Student: A lone phenylalanine, the only aromatic residue at the site, sits on a strand of this ABM domain-containing protein from Coniochaeta. How does an 86-residue minibinder approach it?

Target: MAIVDLTAALTLNPGKLKRLLEEFDSISKFVKANEPGVLRYELHRGLPEKNGGADIVIIREIYASEDAQKAHLETPQCQAFIKAMEEEKLCSDVKVVFTATKADLGFASRL

Starting binder: EVLREEGGVRVERTPGTGVYRLTYRLPRTGREVPMHFPVLATISVTVIDPEAGVRVVLRPEGDRLRVTVTYDDDRRRRTRTLEVPR

Here is the predicted structure of the unmutated complex.
């Protein structure tokens, strides 16, 4: 039962941030309430003025297992998020990077 | 459901949900590197596993999905392209 740790980078089409944030808010509330196998599910909005005008969203996801990630992808709520993203053309690019958690390097937060 | 298995690459789809699983078998060790991902109808998805040295580009093409896997094999950067049904 291996932890699945990934970072998704979404490049947004112009004018689509509000809709993406609304859809993410909806699915993240469902995940928090219903999926204890999802250990981290957070969004960071990139700053276009520091990123060459690119409107980027970073989503950090940690799952307790491969099965937990698969179950998340199979929920109607995740499917609805994907459907909205496609039909409303929210993104022009999606990149997913799988990483390993290195608990003995660095620290997560002082907050 | 196994959609295609060729050259150390196996692509599976869960019926009813559209969740795909790609398994890449590293040629030198035989270790399998699985990943789950959704498939988007119009947007390519790039999936990277730096530890395994694998990059996957999932490009939708109508009712087909083009899967391009780039990996290191014996100090060479190699690319394999498969097409599967969406």
């Amino acid at each position: 039962m291996a932890i699945v740790d990934l970072t998704a980078a979404l490049t947004l089409n112009p004018g689509k941030l509000k809709r993406l944030l609304e859809e993410f808010d909806s699915i993240s509330k469902f995940v928090k309430a219903n999926e204890p196998g999802v250990l981290r599910y957070e969004l960071h909005r990139g700053l276009p003025e520091k990123n060459g005008g690119a409107d980027i969203v970073i989503i950090r996801e940690i799952y307790a297992s491969e099965d937990a990630q698969k179950a998340h992808l199979e929920t109607p709520q995740c499917q609805a998020f994907i459907k909205a993203m496609e039909e409303e053309k929210l993104c022009s690019d999606v990149k997913v990077v799988f990483t390993a958690t290195k608990a003995d390097l660095g620290f997560a937060s002082r907050l | 459901e196994v959609l295609r298995e060729e050259g150390g690459v196996r692509v599976e789809r869960t019926p009813g949900t559209g969740v795909y699983r790609l398994t890449y078998r590293l040629p030198r060790t035989g270790r399998e590197v699985p990943m789950h991902f959704p498939v988007l109808a119009t947007i390519s998805v790039t999936v990277i596993d730096p530890e395994a040295g694998v990059r996957v580009v999932l490009r939708p093409e109508g009712d087909r999905l083009r899967v391009t896997v780039t990996y290191d094999d014996d100090r060479r950067r190699r690319t394999r392209t498969l097409e599967v049904p969406r």

Tutor: Binder residues 46 to 48 pair with the target strand carrying that residue, Phe98, while other strands and loops meet the target's helices. Every structure and binding effect here is computed, not measured. The binder residues we discuss are numbered 50 or below, and the target's 66 or above.

Student: What does G18A do, in a binder loop?

Tutor: Predicted binding is essentially unchanged. Glycine has no steady contact, and the added methyl only grazes target Gln79. The starting design remains the parent.

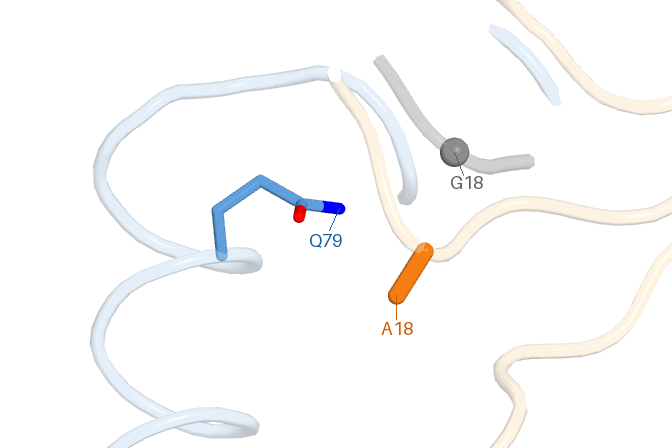
G18A near target Gln79, with the old side chain gray, the new one orange and target residues blue. Dashes in these pictures mark polar contacts in a single prediction; a bond that most other predictions lack is treated as absent in the text.

Student: And P34I+F37H+L40M?

Tutor: The calculation shows no real preference. On the binder's fourth strand, Ile34 touches target Glu66 less than proline does, while His37 gains Val96. In the following loop, Met40 keeps Met85 but loses Glu86. Gains and losses may cancel, and none is kept.

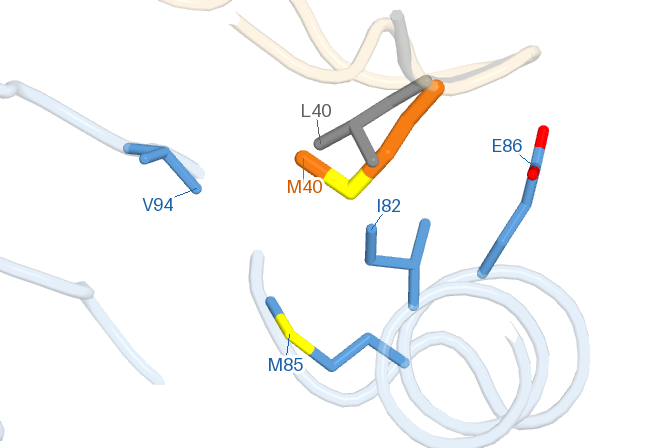
L40M with target Ile82, Met85, Glu86 and Val94.

Student: What about L40I?

Tutor: Predicted affinity increases greatly, and this mutant becomes the parent. Like leucine, isoleucine lies against target Met85 and Glu86, but now binder Ala41 and Thr42 also press on Glu86, and Ile43 reaches Val94. Branching nearer the backbone may help seat the loop in this particular background.

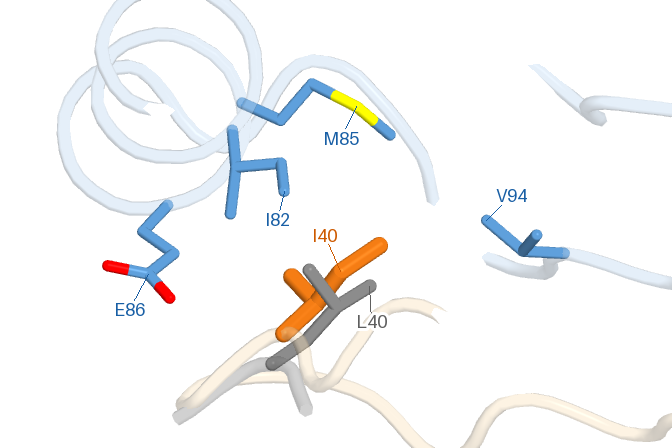
L40I with target Ile82, Met85, Glu86 and Val94.

Student: How does V39I+V47F+D49N fare?

Tutor: The modelled interface is about as good as before, so the parent stays. Loop residue 39 remains peripheral. On the pairing strand, Phe47 adds target Val96 to its Phe98 contact, and Asn49 meets Phe98 as aspartate does. The extra aromatic surface brings no net gain in this combination.

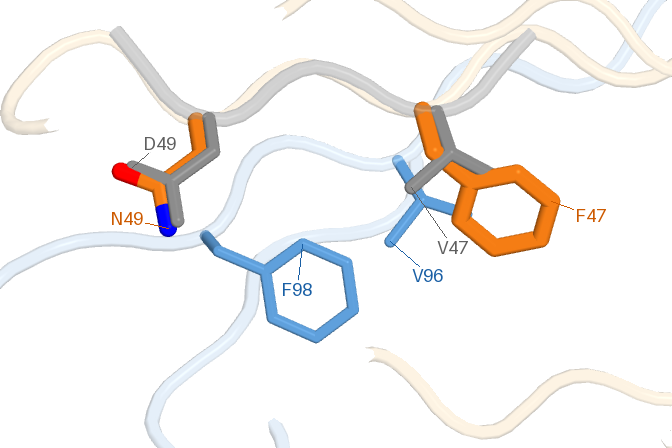
V47F and D49N with target Val96 and Phe98.

Student: What happens with T42V?

Tutor: Predicted binding is much weaker. Valine still touches target Glu86, but binder Thr17 loses its hydrogen bond to Glu74 and Ile48 its contact with Val97. The shapes are similar, so a hydroxyl may suit this loop position beside a charged residue better than a methyl.

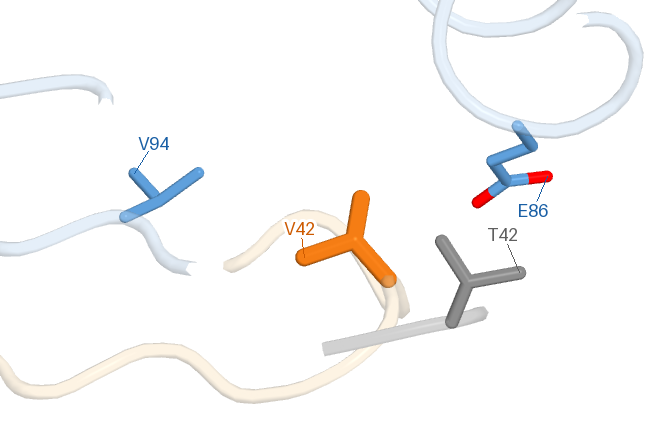
T42V with target Glu86 and Val94, the old binder laid onto the new pose.

Student: And F37M+I43V+V47T?

Tutor: The calculation strongly disfavors it. The pose shifts: Met37 reaches target Val96 and Phe98, and Val43 trades packing against Cys91 and Val94 for backbone bonds to Ser92 and Val94. The more polar Thr47 leaves Phe98, and binder Thr17 and Val19 lose Glu74. No single substitution can be blamed.

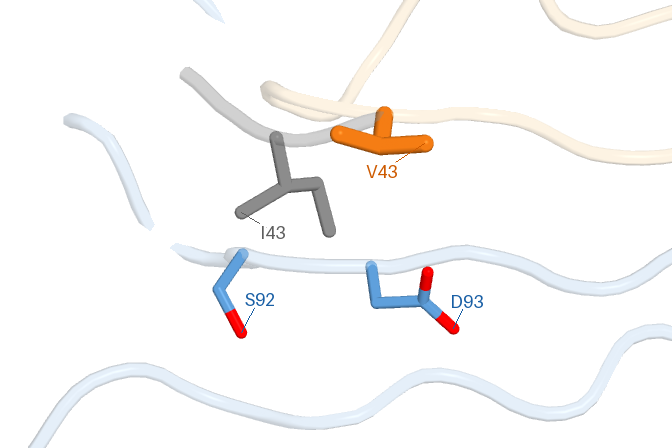
I43V with target Ser92 and Asp93, the old binder laid onto the new pose.

Student: What does T46V do on the pairing strand?

Tutor: The modelled interface deteriorates sharply. Threonine makes backbone hydrogen bonds with target Val94 and Val96, whereas valine keeps only the Val96 link. Binder Thr17 and Val19 also lose Glu74. The hydroxyl is not part of those backbone bonds, so any help it gives is probably indirect.

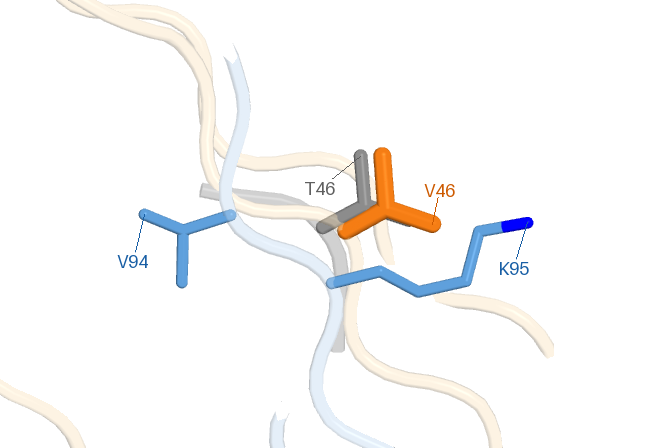
T46V with target Val94 and Lys95.

Student: And next door, V45I?

Tutor: Predicted affinity decreases. Either side chain rests against target Val94, but binder Ile43 moves from Val94 to Asp93, and Thr42 loses Glu86. The extra carbon seems to crowd the neighboring loop.

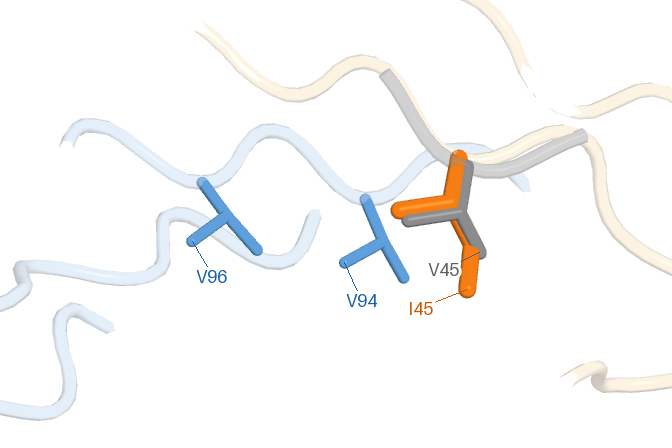
V45I with target Val94 and Val96.

Student: What about V19Q, on the third strand?

Tutor: It is heavily disfavored by the calculation. Valine covers target Leu73 and Glu74, while glutamine keeps only Leu73, and binder Thr17's hydrogen bond to Glu74 disappears. A long polar side chain probably fits this helix face less snugly.

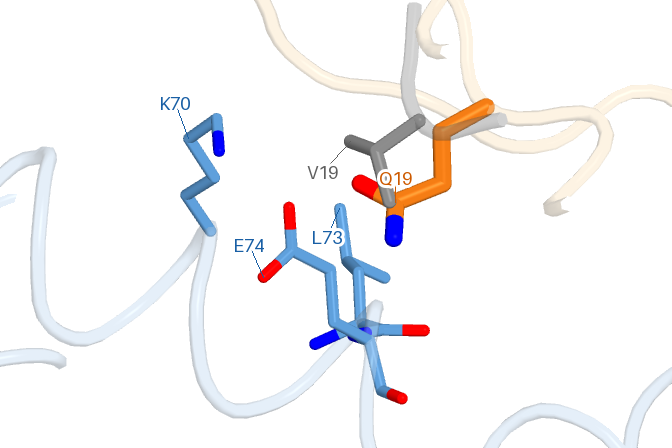
V19Q with target Lys70, Leu73 and Glu74.

Student: How does T14W fare?

Tutor: Predicted binding is far weaker. In this loop, tryptophan keeps threonine's contact with target Lys70 and adds packing and a hydrogen bond to Glu74. However, binder Thr17 and Val19 both lose Glu74, so the large ring may be displacing its own neighbors.

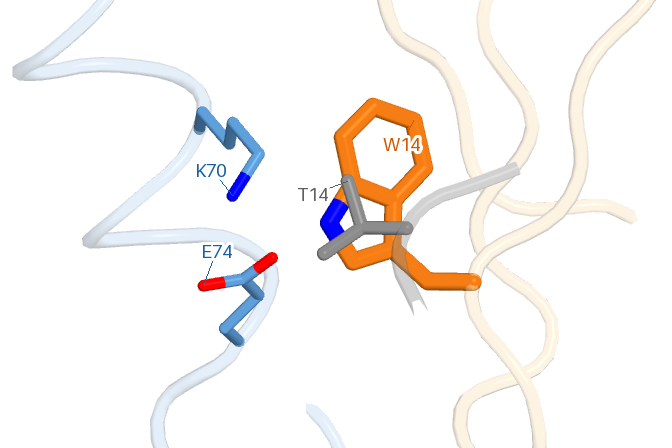
T14W with target Lys70 and Glu74.

Student: And V19I+F37H+V47I?

Tutor: Predicted affinity drops steeply. Each position keeps its partners: target Leu73 and Glu74 for 19, a faint touch of Leu73 for 37, and Phe98 for 47. Elsewhere, binder Thr17 loses Glu74 and His36 loses its backbone bond to Gln69. The contacts do not reveal which substitution is responsible.

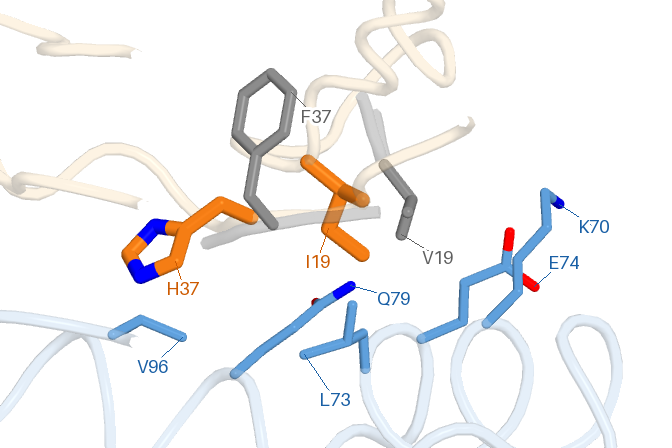
V19I and F37H with target Lys70, Leu73, Glu74, Gln79 and Val96.

Student: What does P50V do, just past the pairing strand?

Tutor: The modelled interface improves, and this mutant is the new parent. Proline leans against target Val97, whereas valine forms a backbone hydrogen bond with Phe98. Proline has no amide hydrogen to donate, so replacing it plausibly lets the strand pairing extend.

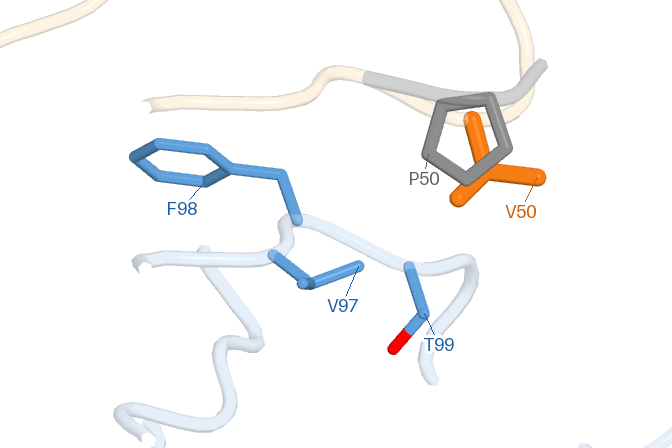
P50V with target Val97, Phe98 and Thr99.

Student: What about H36R, on the fourth strand?

Tutor: The calculation disfavors it by a wide margin. Histidine hydrogen-bonds to target Glu66 and lies against it. Arginine keeps Gln69 and Lys70 and gains Leu73, but in this model misses Glu66 despite its opposite charge, which may be the cost. Binder Thr14 also moves from Lys70 to Glu74.

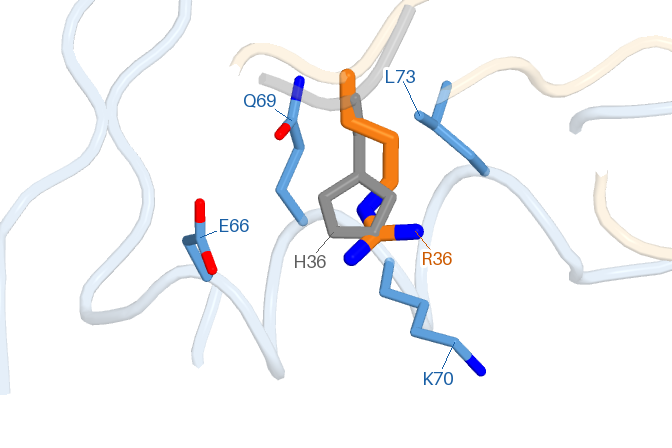
H36R with target Glu66, Gln69, Lys70 and Leu73.

Student: And F37M alone?

Tutor: Predicted binding weakens greatly. Both side chains merely brush target Leu73, so direct contacts explain little. Binder Thr14 and Thr17 lose their hydrogen bonds to Lys70 and Glu74, which suggests that the ring may help shape the binder itself.

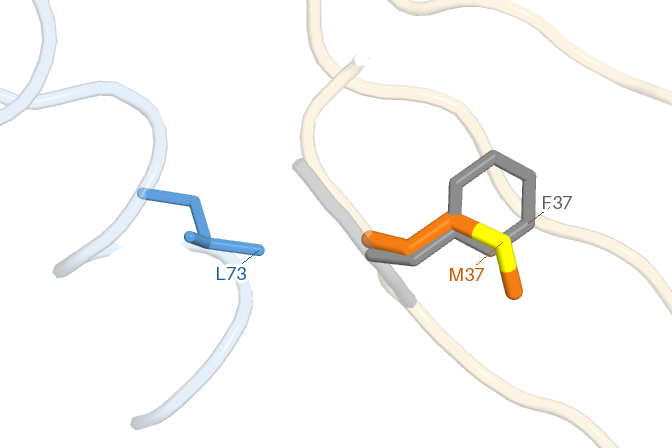
F37M with target Leu73.

Student: What happens with G18A+Y24L+H36R?

Tutor: Predicted affinity increases, and all three substitutions enter the parent. Arg36 now forms a salt bridge with target Glu66 while contacting Gln69, Lys70 and Leu73. Ala18 skims Gln79, which binder Thr17 now lies against, and strand residue 24 has no steady target contact before or after. The companions may help arginine reach Glu66, but credit belongs to the combination.

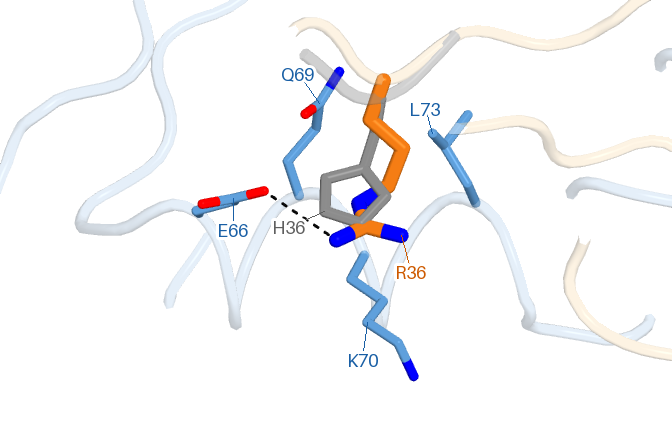
H36R with target Glu66, Gln69, Lys70 and Leu73.

Student: How does T17S fare?

Tutor: The modelled interface deteriorates, so the parent stands. From its loop, threonine nestles against target Gln79, which serine hardly reaches. Both carry a hydroxyl, so the missing methyl is the likely cause.

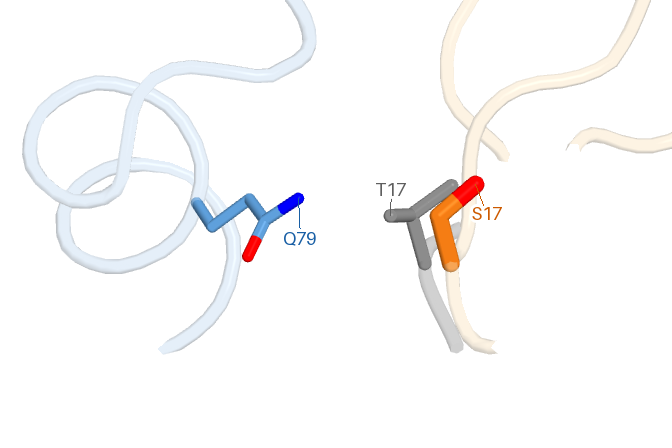
T17S with target Gln79.

Student: And I40L?

Tutor: Predicted binding stays about level, and isoleucine is retained. Leucine sits more loosely by target Met85 and Glu86, and binder Thr42 and Ile43 lose Glu86 and Val94. Meanwhile Asp49 gains Phe98 and Val50 gains Thr99, perhaps compensating. Isoleucine's earlier advantage seems to depend on the background.

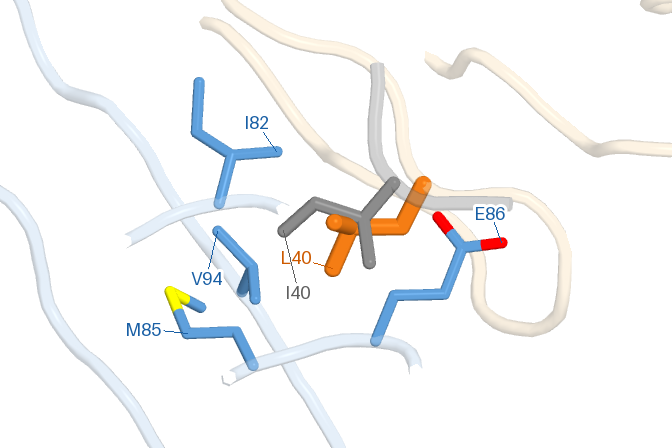
I40L with target Ile82, Met85, Glu86 and Val94.

Student: Which design is best overall?

Tutor: The one carrying G18A+Y24L+H36R+L40I+P50V. Its predicted binding is much stronger than the starting design's, and its interface is modelled with confidence.

Final binder: EVLREEGGVRVERTPGTAVYRLTLRLPRTGREVPMRFPVIATISVTVIDVEAGVRVVLRPEGDRLRVTVTYDDDRRRRTRTLEVPR

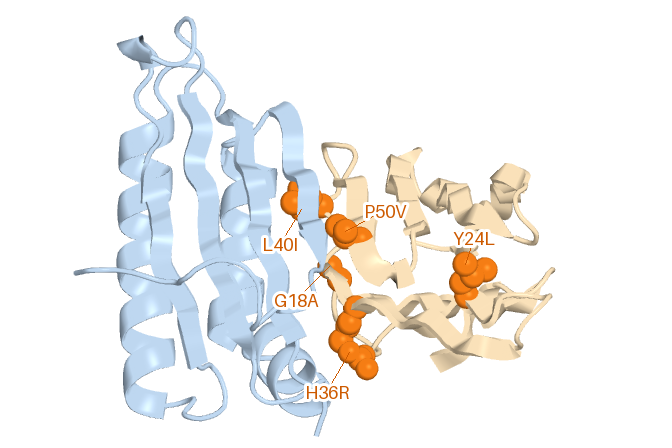
The final complex, with the target pale blue, the binder pale orange and side chains that differ from the start as orange spheres.

Student: So what does this target want from a binder?

Tutor: The predictions favor a strand paired with target Val94, Val96 and Phe98, with threonine at binder position 46 and a free backbone amide at 50. They favor hydrophobic side chains along it: a compact valine at 45, and residues at 47 and 48 covering Lys95 to Phe98. In the preceding loop, isoleucines at 40 and 43 meet Met85 and Val94, with a polar Thr42 beside Glu86.

On the helical side, they favor Val19 against Leu73, threonines at 14 and 17 by Glu74 and Gln79, and Arg21 and residue 36 engaging Glu66. Arginine at 36 is favored only with Ala18 and Leu24, where it makes its salt bridge. The calculation argues against a bulky ring at 14, serine at 17, glutamine at 19, methionine at 37, isoleucine at 45, and valine in place of threonine at 42 or 46.